# Binder chemistry at a mixed polar and greasy helical site on a G39P-like protein

## The site and the starting interface

The target is a replicative helicase inhibitor G39P N-terminal domain-containing protein from Phascolarctobacterium; the sequence used may be one domain of it. The binder is a nanobody of 116 residues, and both chains are numbered sequentially.

Target sequence: MERPYVFMQRALVTFKAAGLHSPLAGPSQEEFWLQLWVERYGALEASLFTGCVKKLAGERYFPRLHDMDEAVQDAQKRLLLARRRTQEHRADCHEPDLFDQANSKRRVRELIEHLEKKFTLAAGQ

Starting binder sequence: EVKLVESGGGLVQPGGSLRLSCAASGSISSFGLMGWYRQTPGKQRDLVADILSSGSTNYGDSVKGRFTISRDNTKNTVYLQMNSLKPEDTAVYYCYGMDEDVREYWGQGTQVTVSS

In silico complex, binder last:
């Protein structure tokens, strides 16, 4: 589809504009990179993809596949945890908790704040 | 460790032909992009031709119609058939590869000299 290619072209521009040193010296290297990223990430939801690109643009080096794979997995895991907490909060109030509750509450709040930032970067959640 | 090894360079008369080969040695799964660059003294490396694993090719303007790039994906080998050679084609020719982690690999270079 035309849209995944446009998102990958925008990602490449974003990394270059952030000052990351591109290993892609010419049109054929860029075409190979675009094809590779479409194949690997083209099915991702657009807001999740864009959030990962913005995160990686803040790093020191032009991302490799591993860097993007890790960012995608991390973003997907955070969305899953947010959905589970919403469901568990509604459905069941009987769950025992024997952890240090002050530390657990702080960590939960930090996670929610992080995920809310990711949701505000995403369109069409 | 991955190395690109060129062969087939040498001295040839104008109008003649040469075939360059480049094989990857070492432990490697595949190159998604392979190709050839050339360099003359005092100038930057110029694209001669490249080819994706899909078979899609790209050529520098000065070699279109005279040079043909091809590859054997099962051997990780790229070939450059050079026909109708001109003195201007005299250069060191470098094999090039890019893997799926976007790492670049360069051969040591092979001299091609086109002279009477």
């Amino acid at each position: 589809m035309e849209r995944p290619y446009v998102f990958m072209q925008r990602a490449l521009v974003t990394f270059k504009a952030a000052g990351l040193h591109s290993p892609l010296a010419g049109p054929s290297q860029e075409e190979f990179w675009l094809q590779l990223w479409v194949e690997r990430y083209g099915a991702l939801e657009a807001s999740l993809f864009t959030g990962c690109v913005k995160k990686l643009a803040g790093e020191r080096y032009f991302p490799r596949l591993h860097d993007m794979d890790e960012a995608v997995q991390d973003a997907q895991k955070r969305l899953l945890l947010a959905r589970r907490r919403t469901q568990e909060h509604r459905a069941d109030c009987h769950e025992p908790d024997l952890f240090d509750q002050a530390n657990s509450k702080r960590r939960v709040r930090e996670l929610i704040e992080h995920l809310e930032k990711k949701f505000t970067l995403a369109a069409g959640q | 460790e991955v190395k690109l090894v060129e062969s087939g360079g040498g001295l040839v008369q104008p109008g003649g032909s040469l075939r360059l080969s480049c094989a990857a040695s070492g432990s490697i799964s595949s190159f998604g992009l392979m190709g050839w660059y050339r360099q003359t003294p005092g100038k930057q490396r110029d694209l001669v031709a490249d080819i994706l694993s899909s078979g899609s090719t790209n050529y520098g303007d000065s070699v279109k119609g005279r040079f043909t790039i091809s590859r054997d994906n099962t051997k990780n080998t790229v070939y450059l058939q050079m026909n109708s050679l001109k003195p201007e084609d005299t250069a060191v020719y470098y094999c090039y590869g890019m893997d799926e982690d976007v790492r670049e690999y360069w051969g040591q270079g092979t001299q091609v000299t086109v002279s009477s």

The site poses a split chemical problem. Its helices offer polar side chains (S28, Q29, Q35) and an acid (E31) close to hydrophobic F32, W33 and L36. Nearby loops add P23, L24 and F62, along with the positive charge of R64. A binder must therefore bury greasy surface while still giving the polar groups hydrogen-bonding partners.

In the starting design, binder residues D50 and N58 in CDR2 hydrogen-bond to target S28, while Y37 in the framework and Y96 in CDR3 do the same with Q29. Binder L33, L52 and M98 pack around F32, V102 sits against P23, and binder R103 lies near target R64, positive charge facing positive charge. No binding was measured: every structure and every outcome below is computed by a structure prediction model.

## The CDR2 centre and the CDR3 edge

The first mutant carries D50E, in CDR2. D50E is expected to weaken binding, and by a large margin. In the working design, D50 hydrogen-bonds to target S28; with glutamate, the model no longer settles on a reliable placement for the residue. The charge is the same and only the side chain is longer, so the likely inference is that this position has little room for extra length. The working design keeps D50.

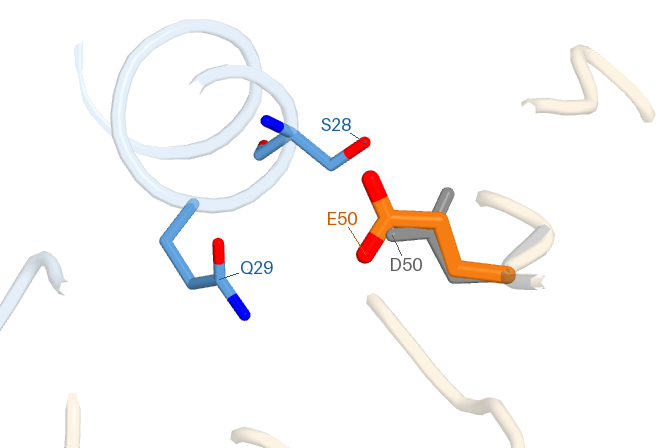
D50E in close-up, the mutant laid onto the earlier design's pose, with target residues S28 and Q29 (old side chain gray, new one orange, target blue). Here and below, any dashes link polar atoms that lie close in one sampled model; only those that persist from model to model count as bonds in the text.

The next mutant combines I28L in CDR1 with N58I in CDR2. It is through I28L + N58I that the binder is modified, and its predicted affinity for the target rises. Residue 28 has no lasting contact with the target before or after. At 58, asparagine's hydrogen bond to S28 gives way to isoleucine packing against the same residue. Around it, D50 now also packs on S28, L52 reaches E31, and S54 hydrogen-bonds to Q35. A greasier residue 58 may help CDR2 settle, but the pair leaves the credit undivided. Both edits are carried forward.

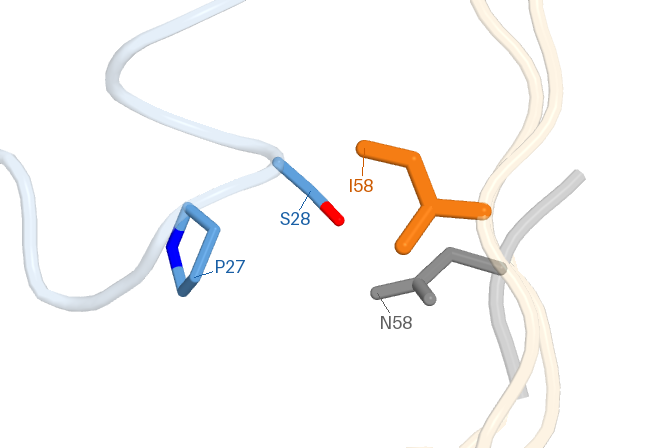
N58I in close-up, with target residues P27 and S28.

At the CDR3 edge, R103D swaps a positive side chain for a negative one. Here's what R103D does to this binder: it keeps predicted affinity about unchanged. The arginine sits close to target R64, like charge near like charge; the aspartate forms a salt bridge with R64, and the backbone of D101 gains a hydrogen bond to it. Opposite charges should suit this spot better, yet the model shows no net benefit, and the contacts do not say why. R103 stays in the working design.

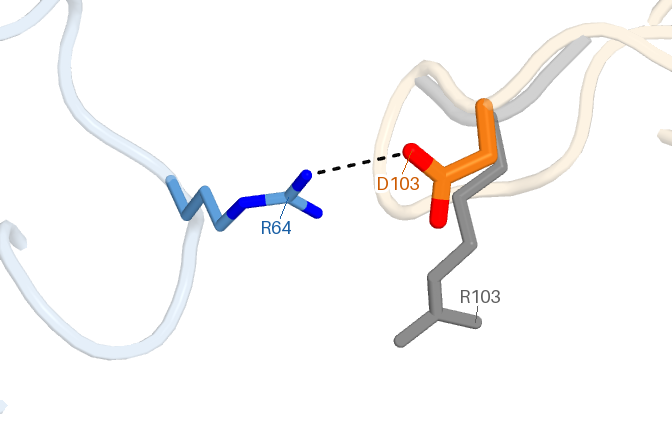
R103D in close-up, the old binder laid onto the new pose, with target residue R64.

## Position 50 and the neighbouring loops

The next edit, D50T, returns to the centre of CDR2. Bearing the D50T substitution, the binder is predicted to bind the target far less strongly. Aspartate both hydrogen-bonds to and packs on S28 in the working design, whereas threonine has no dependable modelled placement. Threonine can still hydrogen-bond but carries no charge, which suggests that polarity alone does not meet the need here. D50 is retained.

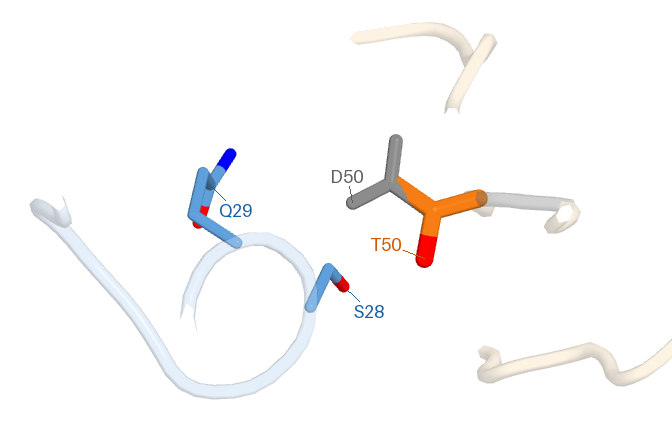
D50T in close-up, the mutant laid onto the earlier design's pose, with target residues S28 and Q29.

At the same position, D50P is expected to weaken binding greatly. The aspartate's hydrogen bond and packing at S28 are again the contacts at stake, and the model cannot place the proline with confidence. Proline's side chain has neither a charge nor a hydrogen-bonding group, so it plausibly cannot stand in for aspartate opposite a serine. The working design is unchanged.

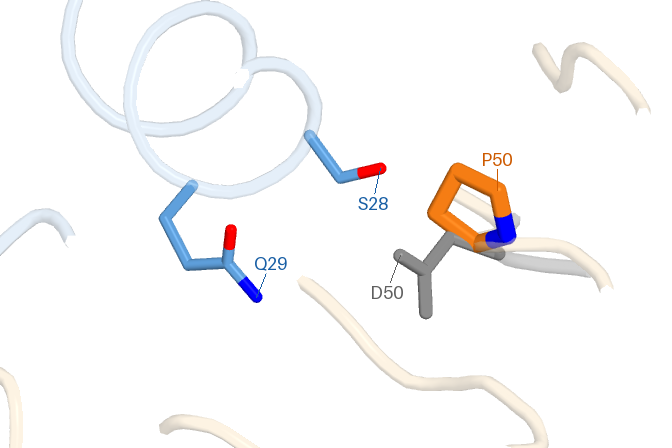
D50P in close-up, the mutant laid onto the earlier design's pose, with target residues S28 and Q29.

The next mutant joins I58M in CDR2 to D101E in CDR3. It is through I58M + D101E that the binder is modified, and its predicted affinity for the target falls sharply. In the working design, I58 packs on S28 and D101 lightly grazes R64; neither replacement is placed reliably. Both edits lengthen a side chain while keeping its general character, so poor tolerance of length is a possible cause. The pair does not show which edit matters more, and neither is kept.

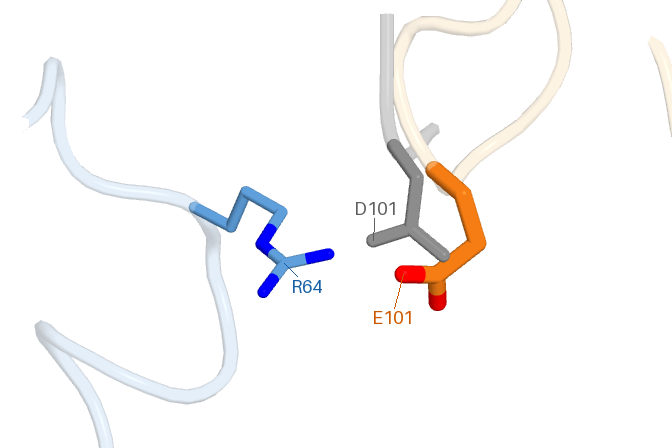
D101E in close-up, the mutant laid onto the earlier design's pose, with target residue R64.

## CDR1 and its link to CDR2

In CDR1, F31L replaces an aromatic side chain with a smaller aliphatic one. Here's what F31L does to this binder: it raises predicted affinity. Neither the phenylalanine nor the leucine holds a lasting contact with the target, so the contacts do not explain the gain. An indirect effect, through the shape of the binder's own loops, is possible but not shown. L31 joins the working design.

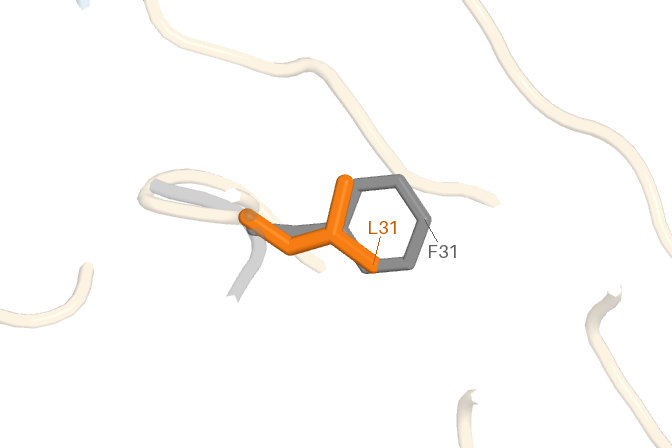
F31L in close-up, with no target residue near enough to be drawn.

The next mutant pairs L31F in CDR1 with I58S in CDR2. Bearing the L31F + I58S substitutions, the binder is predicted to bind the target far less strongly. F31 still makes no lasting contact, while S58 retains only a marginal touch on S28 where I58 packed. D50 also stops packing on S28, L52 leaves Q35, and S54 loses its hydrogen bond to Q35. The small polar serine probably gives up useful hydrophobic contact, though the reversal at 31 contributes an unknown share. L31 and I58 remain.

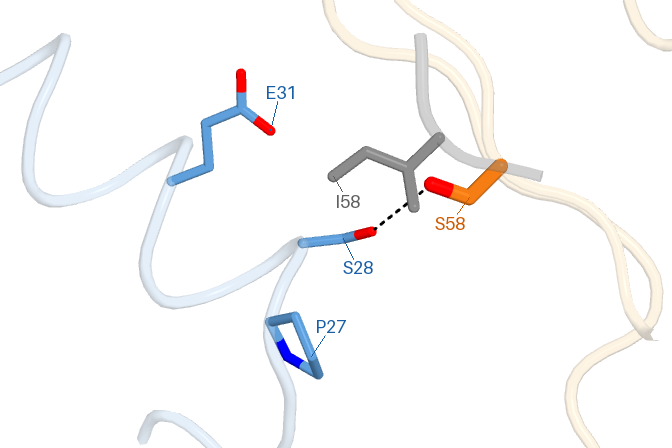
I58S in close-up, with target residues P27, S28 and E31.

## The CDR3 rim beside R64

S54D in CDR2 and V102P in CDR3 come together in the next mutant. S54D + V102P is expected to leave binding about as it is. S54's hydrogen bond to Q35 shrinks to a glancing contact from D54, while P102 packs on P23 and L24 just as V102 does. D101 gains packing on R64 and a backbone-to-backbone hydrogen bond with L65, but L52 and S56 lose their contacts with Q35. Gains and losses may roughly cancel. Neither edit is adopted.

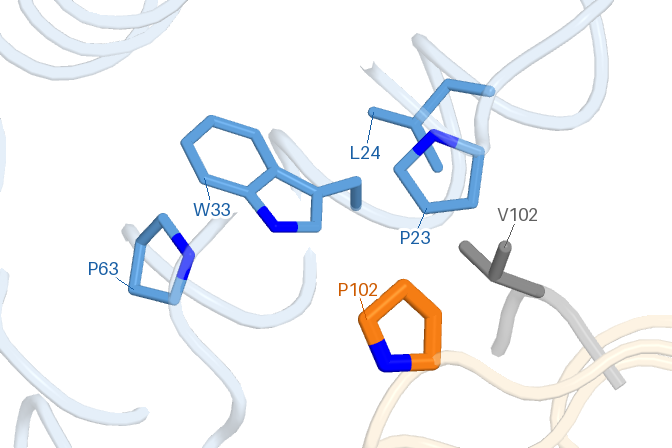
V102P in close-up, with target residues P23, L24, W33 and P63.

Next door, D101T removes an acid from CDR3. It is through D101T that the binder is modified, and its predicted affinity for the target falls. D101 makes only slight contact with R64 and L65, and T101 makes none that lasts; V102 beside it also stops packing on P23 and L24. Losing a negative charge near positive R64 is a plausible part of the cost. D101 stays.

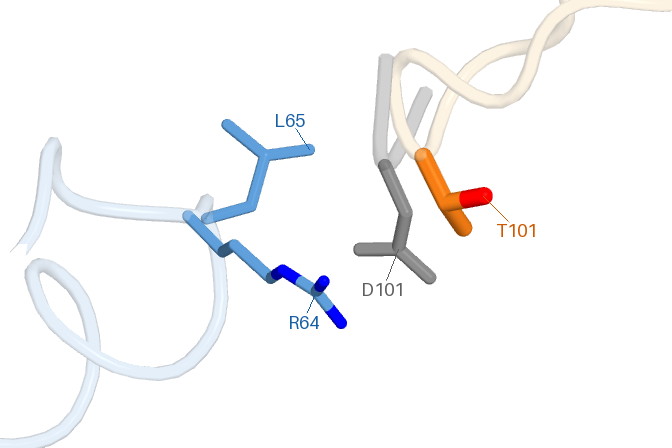
D101T in close-up, with target residues R64 and L65.

## CDR2 against S28 and Q35

I58M now appears alone. Here's what I58M does to this binder: it lowers predicted affinity. The isoleucine packs on S28, but the methionine only brushes P27 and S28. D50 loses its packing on S28, L52 its packing on Q35, and S56 its hydrogen bond to Q35. Both side chains are hydrophobic, so the likely difference is shape: methionine is longer and more flexible. The single edit shows that I58M is unfavourable by itself in this working design, which retains I58.

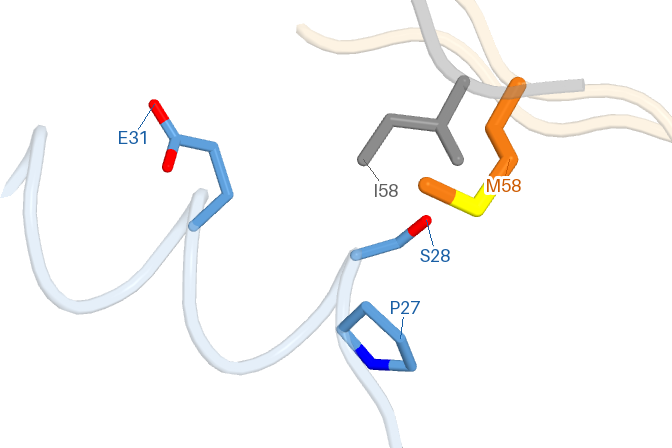
I58M in close-up, with target residues P27, S28 and E31.

D50H places an aromatic ring at the centre of CDR2. Bearing the D50H substitution, the binder is predicted to bind the target far less strongly. Histidine keeps both the hydrogen bond to S28 and the packing on it; the only listed loss is S56's hydrogen bond to Q35. That seems too little to account for so large a drop. The bulkier ring and the missing negative charge may carry costs that the contacts do not reveal. D50 is kept.

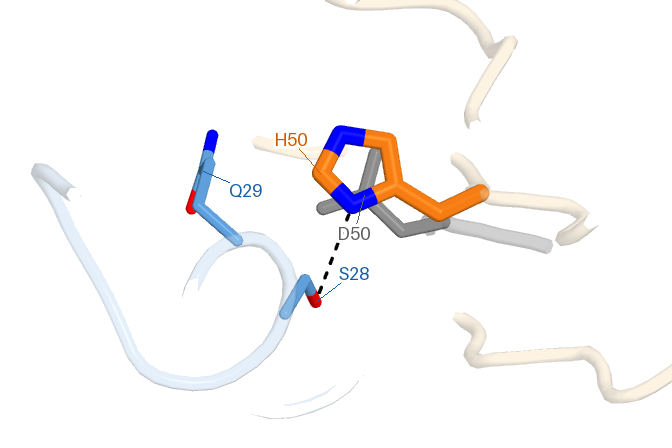
D50H in close-up, with target residues S28 and Q29.

The next mutant unites L33M in CDR1 with S56P in CDR2. L33M + S56P is expected to weaken binding greatly. M33 keeps the packing of L33 on S28, Q29 and F32. P56, in contrast, has no lasting target contact where S56 hydrogen-bonds to Q35, and L52 no longer packs on E31 or Q35. Proline lacks the serine's hydroxyl, which fits the lost hydrogen bond, but the pair does not apportion the blame. L33 and S56 remain.

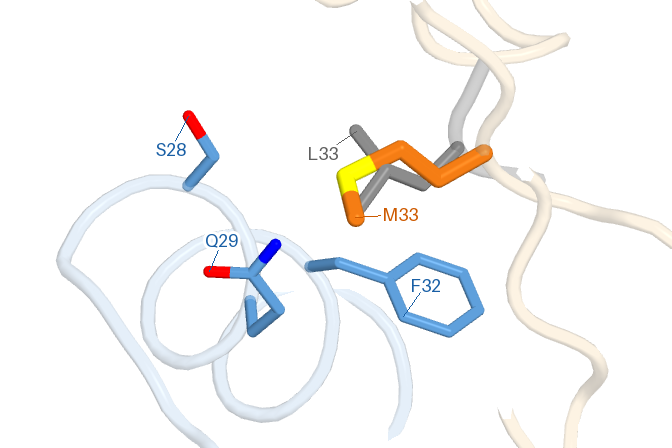
L33M in close-up, with target residues S28, Q29 and F32.

## CDR3 and CDR2 at the helix glutamines

Y96F and D101E both fall in CDR3. It is through Y96F + D101E that the binder is modified, and its predicted affinity for the target falls sharply. Y96 hydrogen-bonds to and packs on Q29, and D101 lightly touches R64 and L65; the model gives no trustworthy placement for either replacement. Phenylalanine keeps the ring but lacks the hydroxyl, so it cannot replace the tyrosine side chain's hydrogen bond. How much D101E adds is unresolved. The working design keeps Y96 and D101.

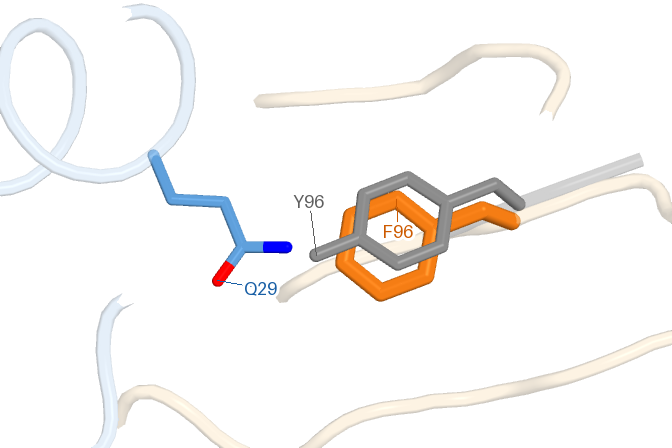
Y96F in close-up, with target residue Q29.

S56Y and I58V sit close together in CDR2. Here's what S56Y + I58V does to this binder: it keeps predicted affinity about unchanged. Y56 trades the serine's hydrogen bond to Q35 for packing on E31, while V58 makes only faint contact with S28 where I58 packs. The tyrosine's larger surface may offset what the smaller valine gives up, though the pair cannot confirm this. S56 and I58 stay.

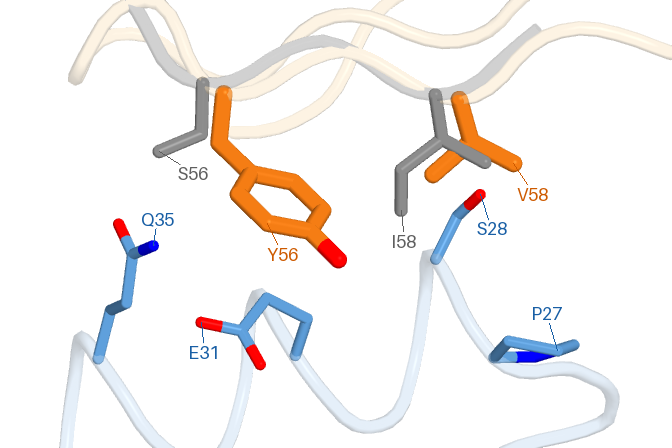
S56Y and I58V in close-up, with target residues P27, S28, E31 and Q35.

V102L adds length to a hydrophobic side chain in CDR3. Bearing the V102L substitution, the binder is predicted to bind the target more strongly. V102 packs on P23 and L24; L102 keeps both and extends to W33, F62 and R64. The backbone of D101 also gains a hydrogen bond to R64, while L52 gives up its packing on Q35. The larger hydrophobic side chain probably makes better use of this greasy pocket. L102 enters the working design.

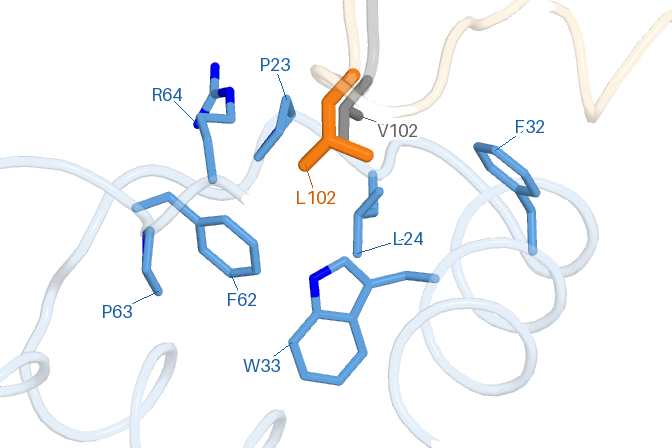
V102L in close-up, with target residues P23, L24, F32, W33, F62, P63 and R64.

## The complete design

The best design of the series carries I28L, F31L, N58I and V102L, and is predicted to bind far more strongly than the starting design.

Final binder sequence: EVKLVESGGGLVQPGGSLRLSCAASGSLSSLGLMGWYRQTPGKQRDLVADILSSGSTIYGDSVKGRFTISRDNTKNTVYLQMNSLKPEDTAVYYCYGMDEDLREYWGQGTQVTVSS

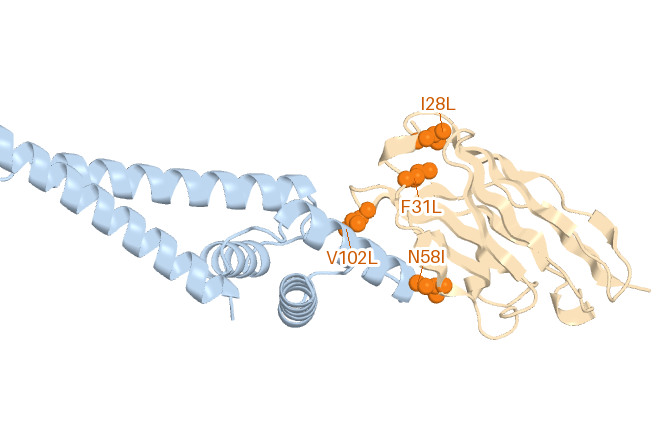
The whole final complex, with the target pale blue, the binder pale orange and the side chains that differ from the start shown as orange spheres.

## What this target wants from a binder

The predictions favor a binder with a precise polar centre and hydrophobic contacts around it. Position 50 is the strictest: aspartate is preferred at S28, and glutamate, threonine, proline and histidine are all predicted to be far worse. Since histidine keeps the S28 contacts and still fares badly, a hydrogen bond there is not enough.

Position 58 favors a compact, branched hydrophobic side chain. Isoleucine serves well, methionine alone is worse, and valine is tolerated alongside S56Y. Serine looks unsuitable, though it was seen only with L31F. At 102, leucine is favored over valine because it reaches more of the surface formed by P23, L24, W33, F62 and R64; proline merely matched valine, in company with S54D.

Aspartate is the safest choice at 101, beside R64. Threonine is worse there, and glutamate appears only in pairs that fare badly. Y96 is best kept for its contact with Q29, again with the doubt that comes from a paired edit. Position 31 favors leucine over phenylalanine without touching the target, a reminder that contacts are not the whole story. Salt bridges deserve similar caution, since pairing R64 with an acid at 103 brings no predicted gain.

Some questions stay open: the separate value of I28L, and the separate effects of edits at 33, 54 and 56. What the predictions advise against is clearer: altering D50, lengthening residue 58 to methionine, or removing the acid at 101.